The target is the UPF0102 protein DBY08_01315 from Eubacteriales.

Target sequence: MADKKNLGNAGEKLAEEVLKAKGYFIIKRNYSCPYGEVDIIAVKNKVISFVEVKTRTSSHYGSPAEAVDLKKQRHIKNTAKYFLSRYKREYEAVEFHIIEILANHITGLEL

Starting nanobody, numbered sequentially along the chain: EVQLVESGGGVVQPGGSLRLSCVASRISFSISVMAWYRQTPGNQRDWLATIDILDNTKYADSVKGRFTVSRDNAKNTVYLQMNSLRPEDTALYYCRDYLYGYWGQGTLVTVSS

Predicted starting complex, target first:
Amino acid sequence: MADKKNLGNAGEKLAEEVLKAKGYFIIKRNYSCPYGEVDIIAVKNKVISFVEVKTRTSSHYGSPAEAVDLKKQRHIKNTAKYFLSRYKREYEAVEFHIIEILANHITGLEL
Amino acid sequence: EVQLVESGGGVVQPGGSLRLSCVASRISFSISVMAWYRQTPGNQRDWLATIDILDNTKYADSVKGRFTVSRDNAKNTVYLQMNSLRPEDTALYYCRDYLYGYWGQGTLVTVSS
Repeated sequence: MADKKNLGNAGEKLAEEVLKAKGYFIIKRNYSCPYGEVDIIAVKNKVISFVEVKTRTSSHYGSPAEAVDLKKQRHIKNTAKYFLSRYKREYEAVEFHIIEILANHITGLEL
Repeated sequence: EVQLVESGGGVVQPGGSLRLSCVASRISFSISVMAWYRQTPGNQRDWLATIDILDNTKYADSVKGRFTVSRDNAKNTVYLQMNSLRPEDTALYYCRDYLYGYWGQGTLVTVSS
């Protein structure tokens, strides 16, 4: 659906701005390789972060960030290894992050 | 409920060794940075060691060369091997998960004669 894809893209742009505001430099957006994909690759203080962005619009009682299953964990690690094999700059550590963005649009209020 | 449970603490003589373990429940931390901290009464928790998702390690100067962090993702366990222990290493030792931010309850290490 176009609305869902547009909301996902907006969520990723917001996550990027949040990371920049926290002092991260964005290396890649929507990175893809034979082993998988990751929404954002960023760096701060020689620490490279692989970031997944989850955008939610539901108002129902939602779960907090869920554990990443073992298959996805292997894909994330292999995606990181693939990217880093081509990364020419010095780094000291590698991290994985989840950014959850909850966007609620409340309508029908009588003002 | 996610829990990190440390074990392996005890009483040991100066110069001795201990191996601490941290087992996670309900999360897999193979993609989490894991860390060890320690705390003495009345003080903040002091960072000791970190192991990242590709097994790169970093250590505080006070423990470098004496402590080694490692992990076994199949057992969902992080270890801290502590060698050449000194009385000043006496503390409550905690592990921490950096992906979700959980702490363990701690395991006590006492180094004394």

Every structure and binding change here is a model's prediction, with nothing measured.

## Round 1: positions 52 and 54

The nanobody's CDR2 gets asparagine in place of Asp52 and aspartate in place of Leu54. Asp52 sits against target Ala93 and Val94, hydrogen-bonding to the Val94 backbone, while Leu54 touches target Lys81 and Val94.

Modelled with the target, this variant is seemingly a far weaker binder than the starting design, which remains the template. No reliable pose emerges. Putting a charge against Val94 is a plausible cost, though either replacement could be responsible.

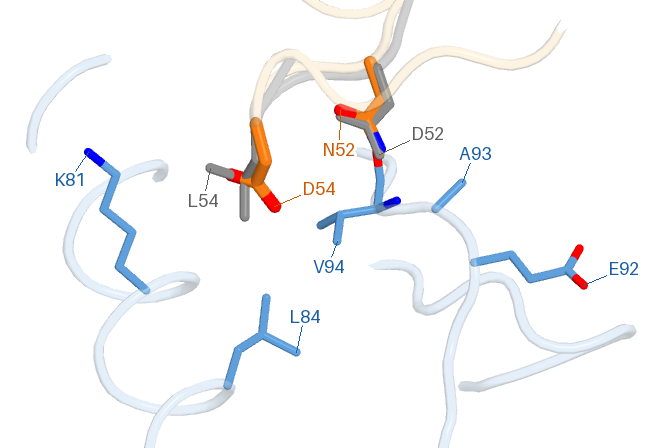
Asn52 and Asp54 laid onto the template's pose near target Lys81, Ala93 and Val94, with old side chains gray, new ones orange and target residues blue. Each close-up shows one of several predicted models, with close polar atoms joined by dashes; the description keeps to bonds found in a majority of the models.

## Round 2: positions 52 and 100

Next come tryptophan in place of Asp52, the Val94 partner, and arginine in place of Tyr100, a CDR3 residue hydrogen-bonded to the backbone of target Glu66.

This one is a drop, predicted to bind much worse. The model cannot settle on a complex. Tryptophan may be too bulky beside the target strand, and it lacks aspartate's hydrogen-bond acceptors.

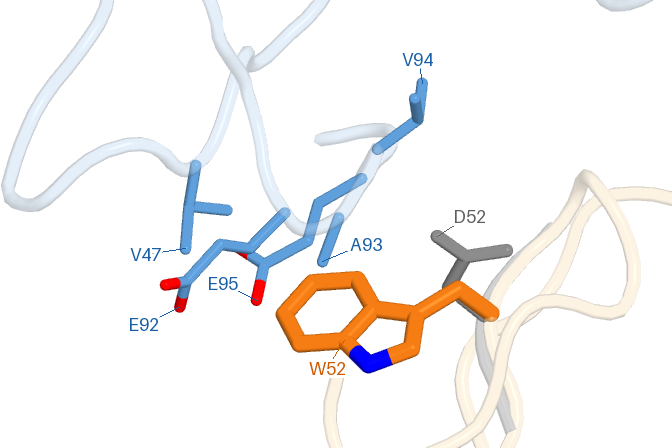
Trp52 overlaid on the template's pose beside target Ala93, Val94 and Glu95.

## Round 3: positions 54 and 99

Aspartate in place of Leu54 returns, now with tyrosine in place of Leu99. The original leucines touch target Lys81 and Val94, and target Phe96, respectively.

Given these replacements, the model expects sharply diminished binding. The placement is again uncertain. Both make a hydrophobic contact more polar, which may suit neither site.

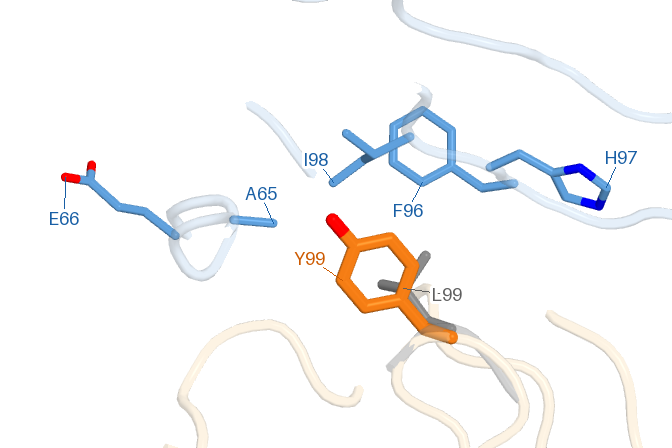
Tyr99 superimposed on the template's pose near target Phe96, His97 and Ile98.

## Round 4: positions 33 and 56

This round puts threonine in place of Val33, which rests on target Glu95 from CDR1, and lysine in place of Asn56, which only grazes target residues 92 to 94 from CDR2.

The prediction is for much stronger binding than the template's, so both replacements carry forward. Thr33 hydrogen-bonds to the backbone of target Val94, Lys56 lies against Glu92, and binder Ser28 now nestles against Gln73. Threonine adds a hydroxyl while keeping valine's shape, and lysine complements an acidic neighbour. Either or both could explain the gain.

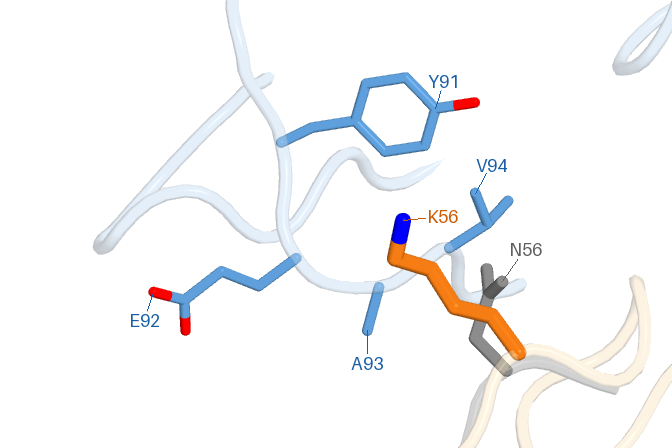
Lysine in place of Asn56, with target Tyr91, Glu92, Ala93 and Val94.

## Round 5: positions 31 and 99

Here we have alanine in place of Ile31 and tyrosine in place of Leu99. Ile31 reaches target Val68, Gln73, Ile76, Lys77 and Phe96, and in this template Leu99 spans target Phe96, His97 and Ile98.

Predicted binding strength is far lower than the template's. With no dependable pose, I can only infer that alanine underfills a largely hydrophobic pocket, that tyrosine fits poorly along the strand, or both.

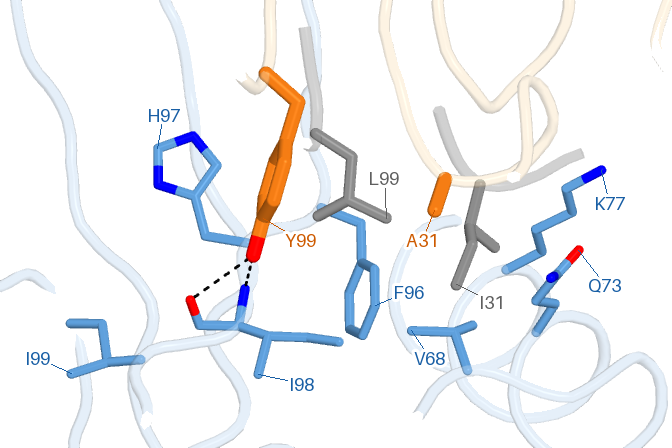
Ala31 and Tyr99 with target Val68, Gln73, Lys77 and Phe96 through Ile99.

## Round 6: positions 28 and 99

The replacements are aspartate in place of Ser28 and phenylalanine in place of Leu99. Ser28 hydrogen-bonds to the target's Val68 backbone and touches Gln73, while Leu99 covers target residues 96 to 98.

In the modelled complex, this looks like a much weaker binder, and its position is unresolved. Every aromatic tried at 99 accompanies a large loss, suggesting a shape problem beyond tyrosine's hydroxyl, although each comes with a second replacement.

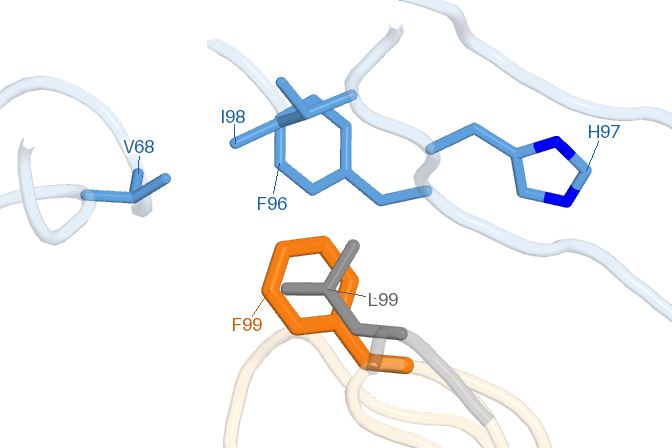
Phenylalanine in place of Leu99, near target Phe96, His97 and Ile98.

## Round 7: positions 28 and 58

Now it is proline in place of Ser28, beside target Val68 and Gln73, and arginine in place of Lys58, which forms a salt bridge with target Glu92.

A keeper: it is predicted to bind better and becomes the template. Pro28 presses against Val68 and Gln73, and Arg58 against Ala93. The gain comes despite losing the hydrogen bond and salt bridge, perhaps because proline stiffens CDR1 while offering a nonpolar surface.

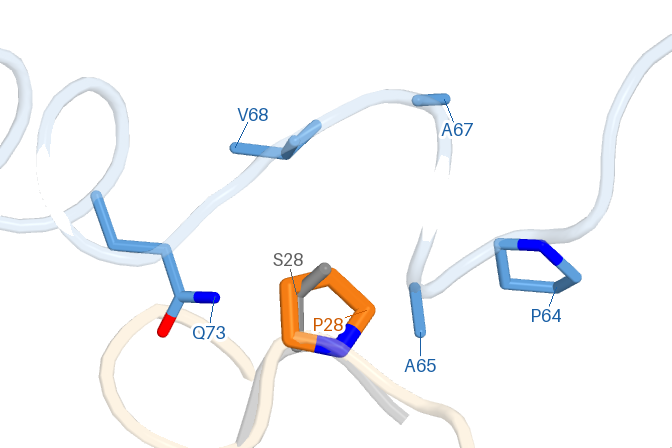
Proline in place of Ser28, among target Pro64, Ala65, Val68 and Gln73.

## Round 8: positions 27 and 28

This variant has valine in place of Ile27, which has no stable target contact, and alanine in place of Pro28, which touches target Val68 and Gln73.

With these changes, the model expects reduced binding, and the template stays. Ala28 keeps both neighbours and Val27 finds none, but binder Ile31 loses Val68. A looser CDR1 without the proline ring is one possible explanation.

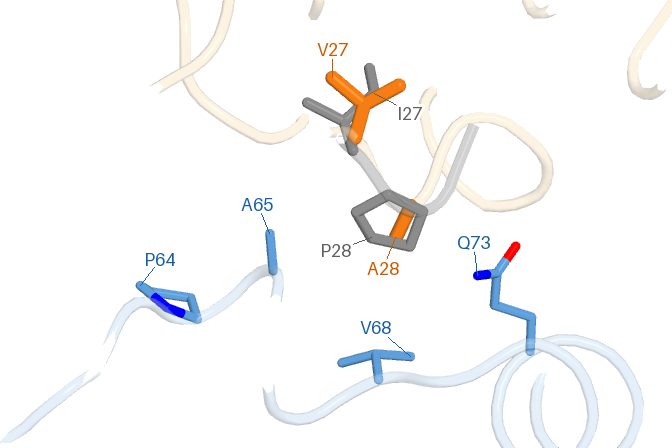
Val27 and Ala28 beside target Pro64, Ala65, Val68 and Gln73.

## Round 9: positions 26 and 31

CDR1 receives glutamate in place of Arg26, which makes no lasting contact, and threonine in place of Ile31, the residue seated among target Val68, Gln73, Ile76, Lys77 and Phe96.

Going by the model, it will presumably bind more weakly than the template. Glu26 stays off the target, and Thr31 retains every neighbour except Val68, while binder Arg58 gains a salt bridge to Glu92. A hydroxyl may be unwelcome beside Ile76 and Phe96, though the charge reversal at 26 could also matter.

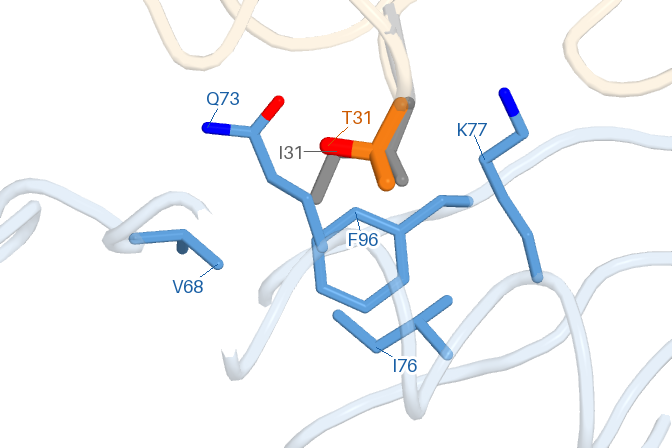
Threonine in place of Ile31, with target Val68, Gln73, Ile76, Lys77 and Phe96.

## Round 10: positions 54 and 102

We try serine in place of Leu54, which lies between target Lys81 and Val94, and alanine in place of Tyr102, which just brushes target Pro64.

Computed binding strength falls far below the template's, and no convincing pose appears. Serine probably cannot cover the nonpolar surface that leucine does, while Tyr102 might help support CDR3.

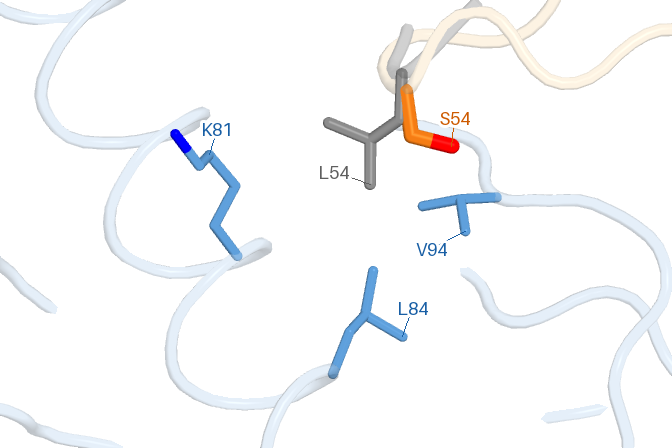
Serine in place of Leu54, near target Lys81, Leu84 and Val94.

## Round 11: positions 33 and 54

This pair is aspartate in place of Thr33 and valine in place of Leu54. Thr33 bonds to the target's Val94 backbone and touches Glu95, and Leu54 bridges target Lys81 and Val94.

The modelled variant appears to be a far weaker binder, with no trustworthy placement. Asp33 could repel Glu95, and valine, although hydrophobic, may lack leucine's reach.

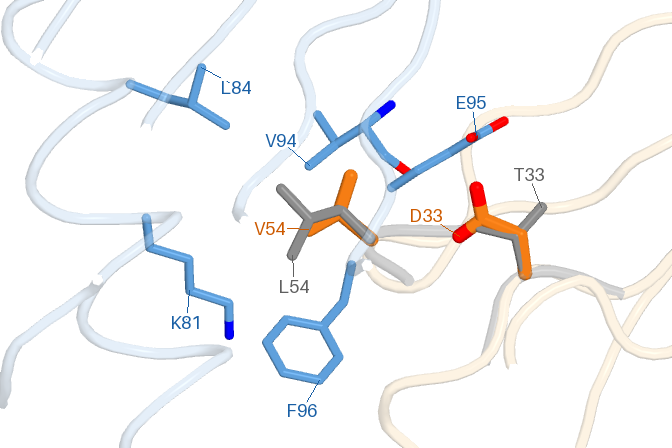
Asp33 and Val54 laid onto the template's pose near target Lys81, Val94 and Glu95.

## Round 12: positions 28 and 33

Here the nanobody takes methionine in place of Pro28, next to target Val68 and Gln73, and tyrosine in place of Thr33, next to target Val94 and Glu95.

A drop, with much poorer binding predicted. The model finds no clear arrangement. Methionine gives up proline's rigidity, and tyrosine probably cannot place its hydroxyl where threonine does.

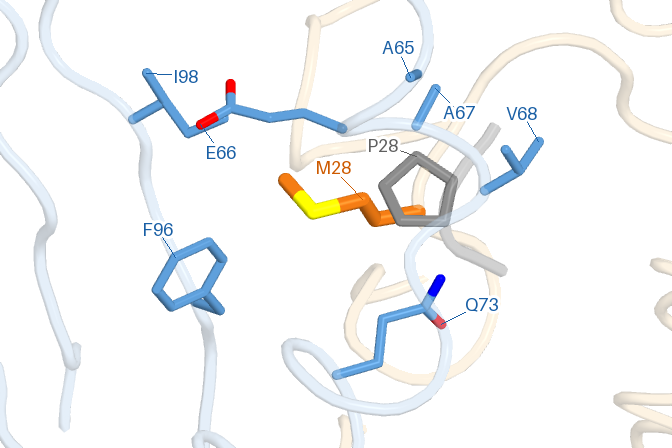
Methionine in place of Pro28, with target Ala65, Val68, Gln73 and Phe96.

## Round 13: positions 52 and 100

This time it is methionine in place of Asp52, which holds the target's Val94 backbone, and serine in place of Tyr100, which now rests on target Pro64.

Given this pair, expected binding is greatly diminished, and the pose is undetermined. Methionine cannot reproduce aspartate's hydrogen bond, and serine removes a ring that suits packing against proline. Either loss could be enough.

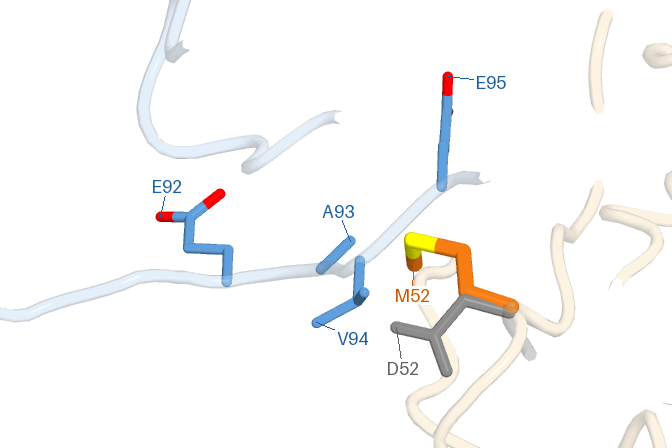
Met52 overlaid on the template's pose beside target Glu92 through Glu95.

## Round 14: positions 26 and 27

The variant carries isoleucine in place of Arg26 and threonine in place of Ile27. Neither original residue touches the target consistently.

It is predicted to show weaker binding than the template. Ile26 makes no steady contact, and Thr27 skims target Ala65 and Gln73. Binder Pro28 adds Ala65, and Arg58 pairs with Glu92. These added contacts do not explain the loss.

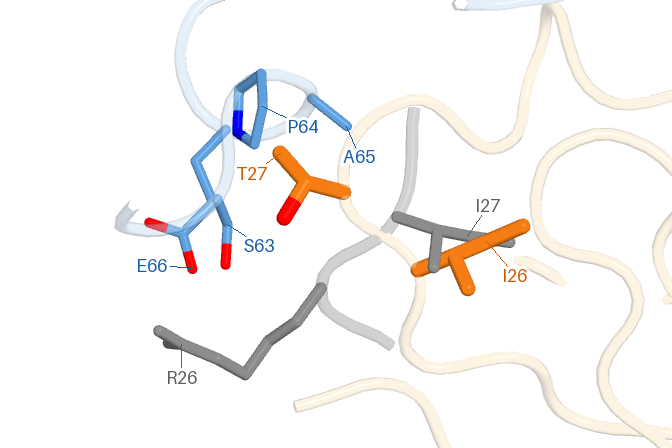
Ile26 and Thr27 near target Ser63, Pro64, Ala65 and Glu66.

## Round 15: positions 31 and 57

Next are valine in place of Ile31, in the target pocket around Ile76 and Phe96, and proline in place of Thr57, a CDR2 residue without stable target contacts.

Predicted binding strength is higher than the template's, and both replacements are kept. Val31 gives up Val68 but holds Gln73, Ile76, Lys77 and Phe96. Pro57 stays off the target, while its neighbour Arg58 forms the Glu92 salt bridge.

Thr31 had the same contacts and the same bridge in round 9, so those alone cannot account for the gain. Valine's nonpolar character or a stiffer CDR2 might.

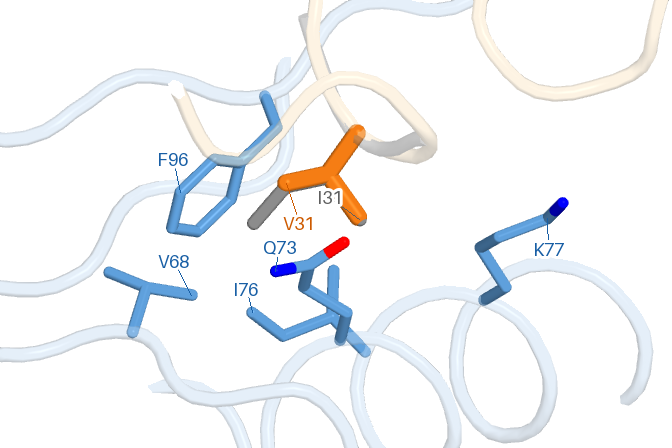
Valine in place of Ile31, with target Val68, Gln73, Ile76, Lys77 and Phe96.

## Round 16: positions 29 and 33

This round tests leucine in place of Phe29, which lightly touches target Gln73, and arginine in place of Thr33, the hydrogen-bond partner of target Val94.

In complex with the target, it is modelled as a much weaker binder and is set aside. Leu29 has no steady contact, and Arg33 trades the Val94 bond for a salt bridge with Glu95. Binder Ile53 gains a backbone-to-backbone bond with Val94 and contact with Glu95, while Arg58 leaves Ala93. The long arginine may shift the fit along the strand, or Phe29 may be needed to brace CDR1.

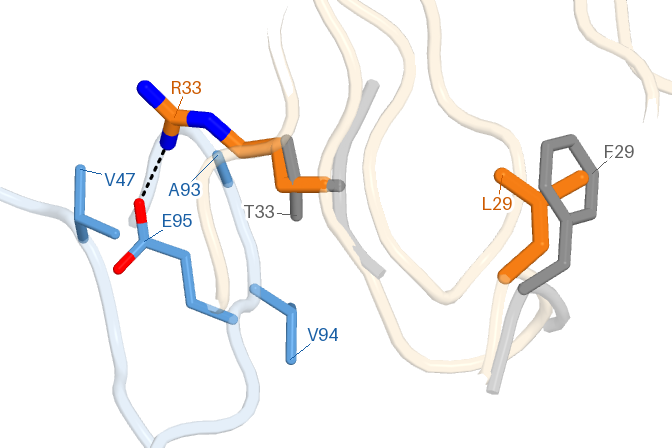
Leu29 and Arg33, shown with target Val47, Ala93, Val94 and Glu95.

## Round 17: positions 30 and 31

The replacements are glycine in place of Ser30, which hydrogen-bonds to target Gln73, and alanine in place of Val31, which touches target Gln73, Ile76, Lys77 and Phe96.

This is a drop, expected to bind worse. Gly30 bonds to Gln73 through its backbone, but Ala31 reaches only Gln73 and Phe96. Binder Leu54 picks up Lys77, and Lys56 bonds to the Glu92 backbone. An underfilled pocket would fit both alanine variants, though glycine may also loosen the loop.

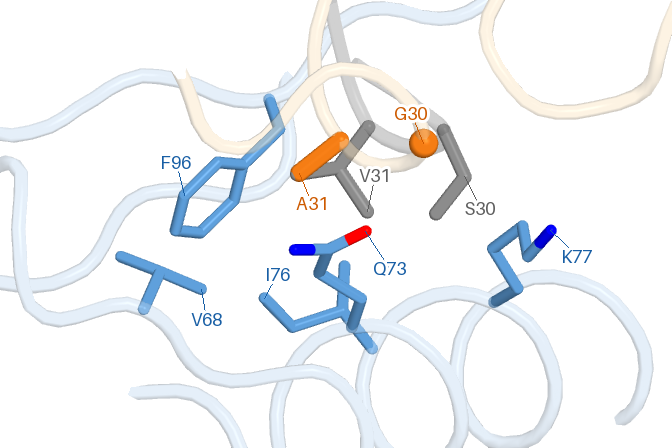
Gly30 and Ala31 near target Gln73, Ile76, Lys77 and Phe96.

## The resulting design and the target's preferences

The best design comes from round 15, with a confidently modelled interface and far stronger predicted binding than the start. It carries Pro28, Val31, Thr33, Lys56, Pro57 and Arg58.

Final sequence: EVQLVESGGGVVQPGGSLRLSCVASRIPFSVSTMAWYRQTPGNQRDWLATIDILDKPRYADSVKGRFTVSRDNAKNTVYLQMNSLRPEDTALYYCRDYLYGYWGQGTLVTVSS

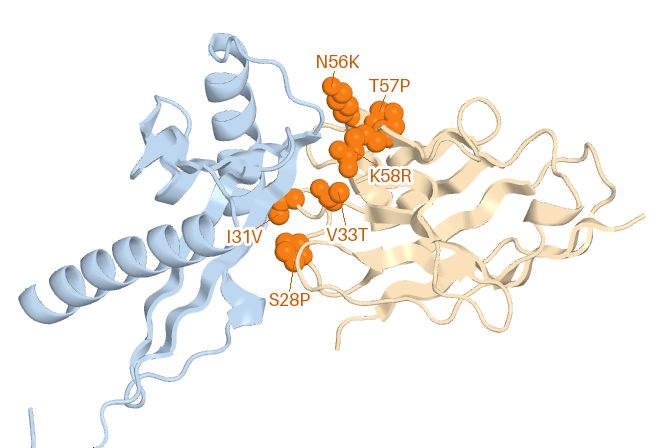
The whole final complex, with the target pale blue, the nanobody pale orange and side chains that differ from the start as orange spheres.

Replacements always come in pairs here, so preferences at single positions are inferences.

On the target's helical side, the predictions favor a branched, nonpolar binder residue at 31 against Ile76, Lys77 and neighbouring Phe96. Pro28 covers Val68 and Gln73, and Ser30 hydrogen-bonds to Gln73.

Along the target strand, they favor short polar side chains, Thr33 and Asp52, that bond to the Val94 backbone. Nonpolar packing comes from binder Ile53 on Val94, Leu54 between Val94 and Lys81, and Leu99 across Phe96 to Ile98. The basic Lys56 and Arg58 suit target Glu92.

The predictions argue against alanine or threonine at 31, bulk or charge at 33, replacing Asp52, shortening Leu54, aromatics at 99 and giving up Pro28. They also urge caution with Arg26, Ile27, Phe29 and the CDR3 tyrosines. An extra salt bridge does not by itself make a better predicted binder.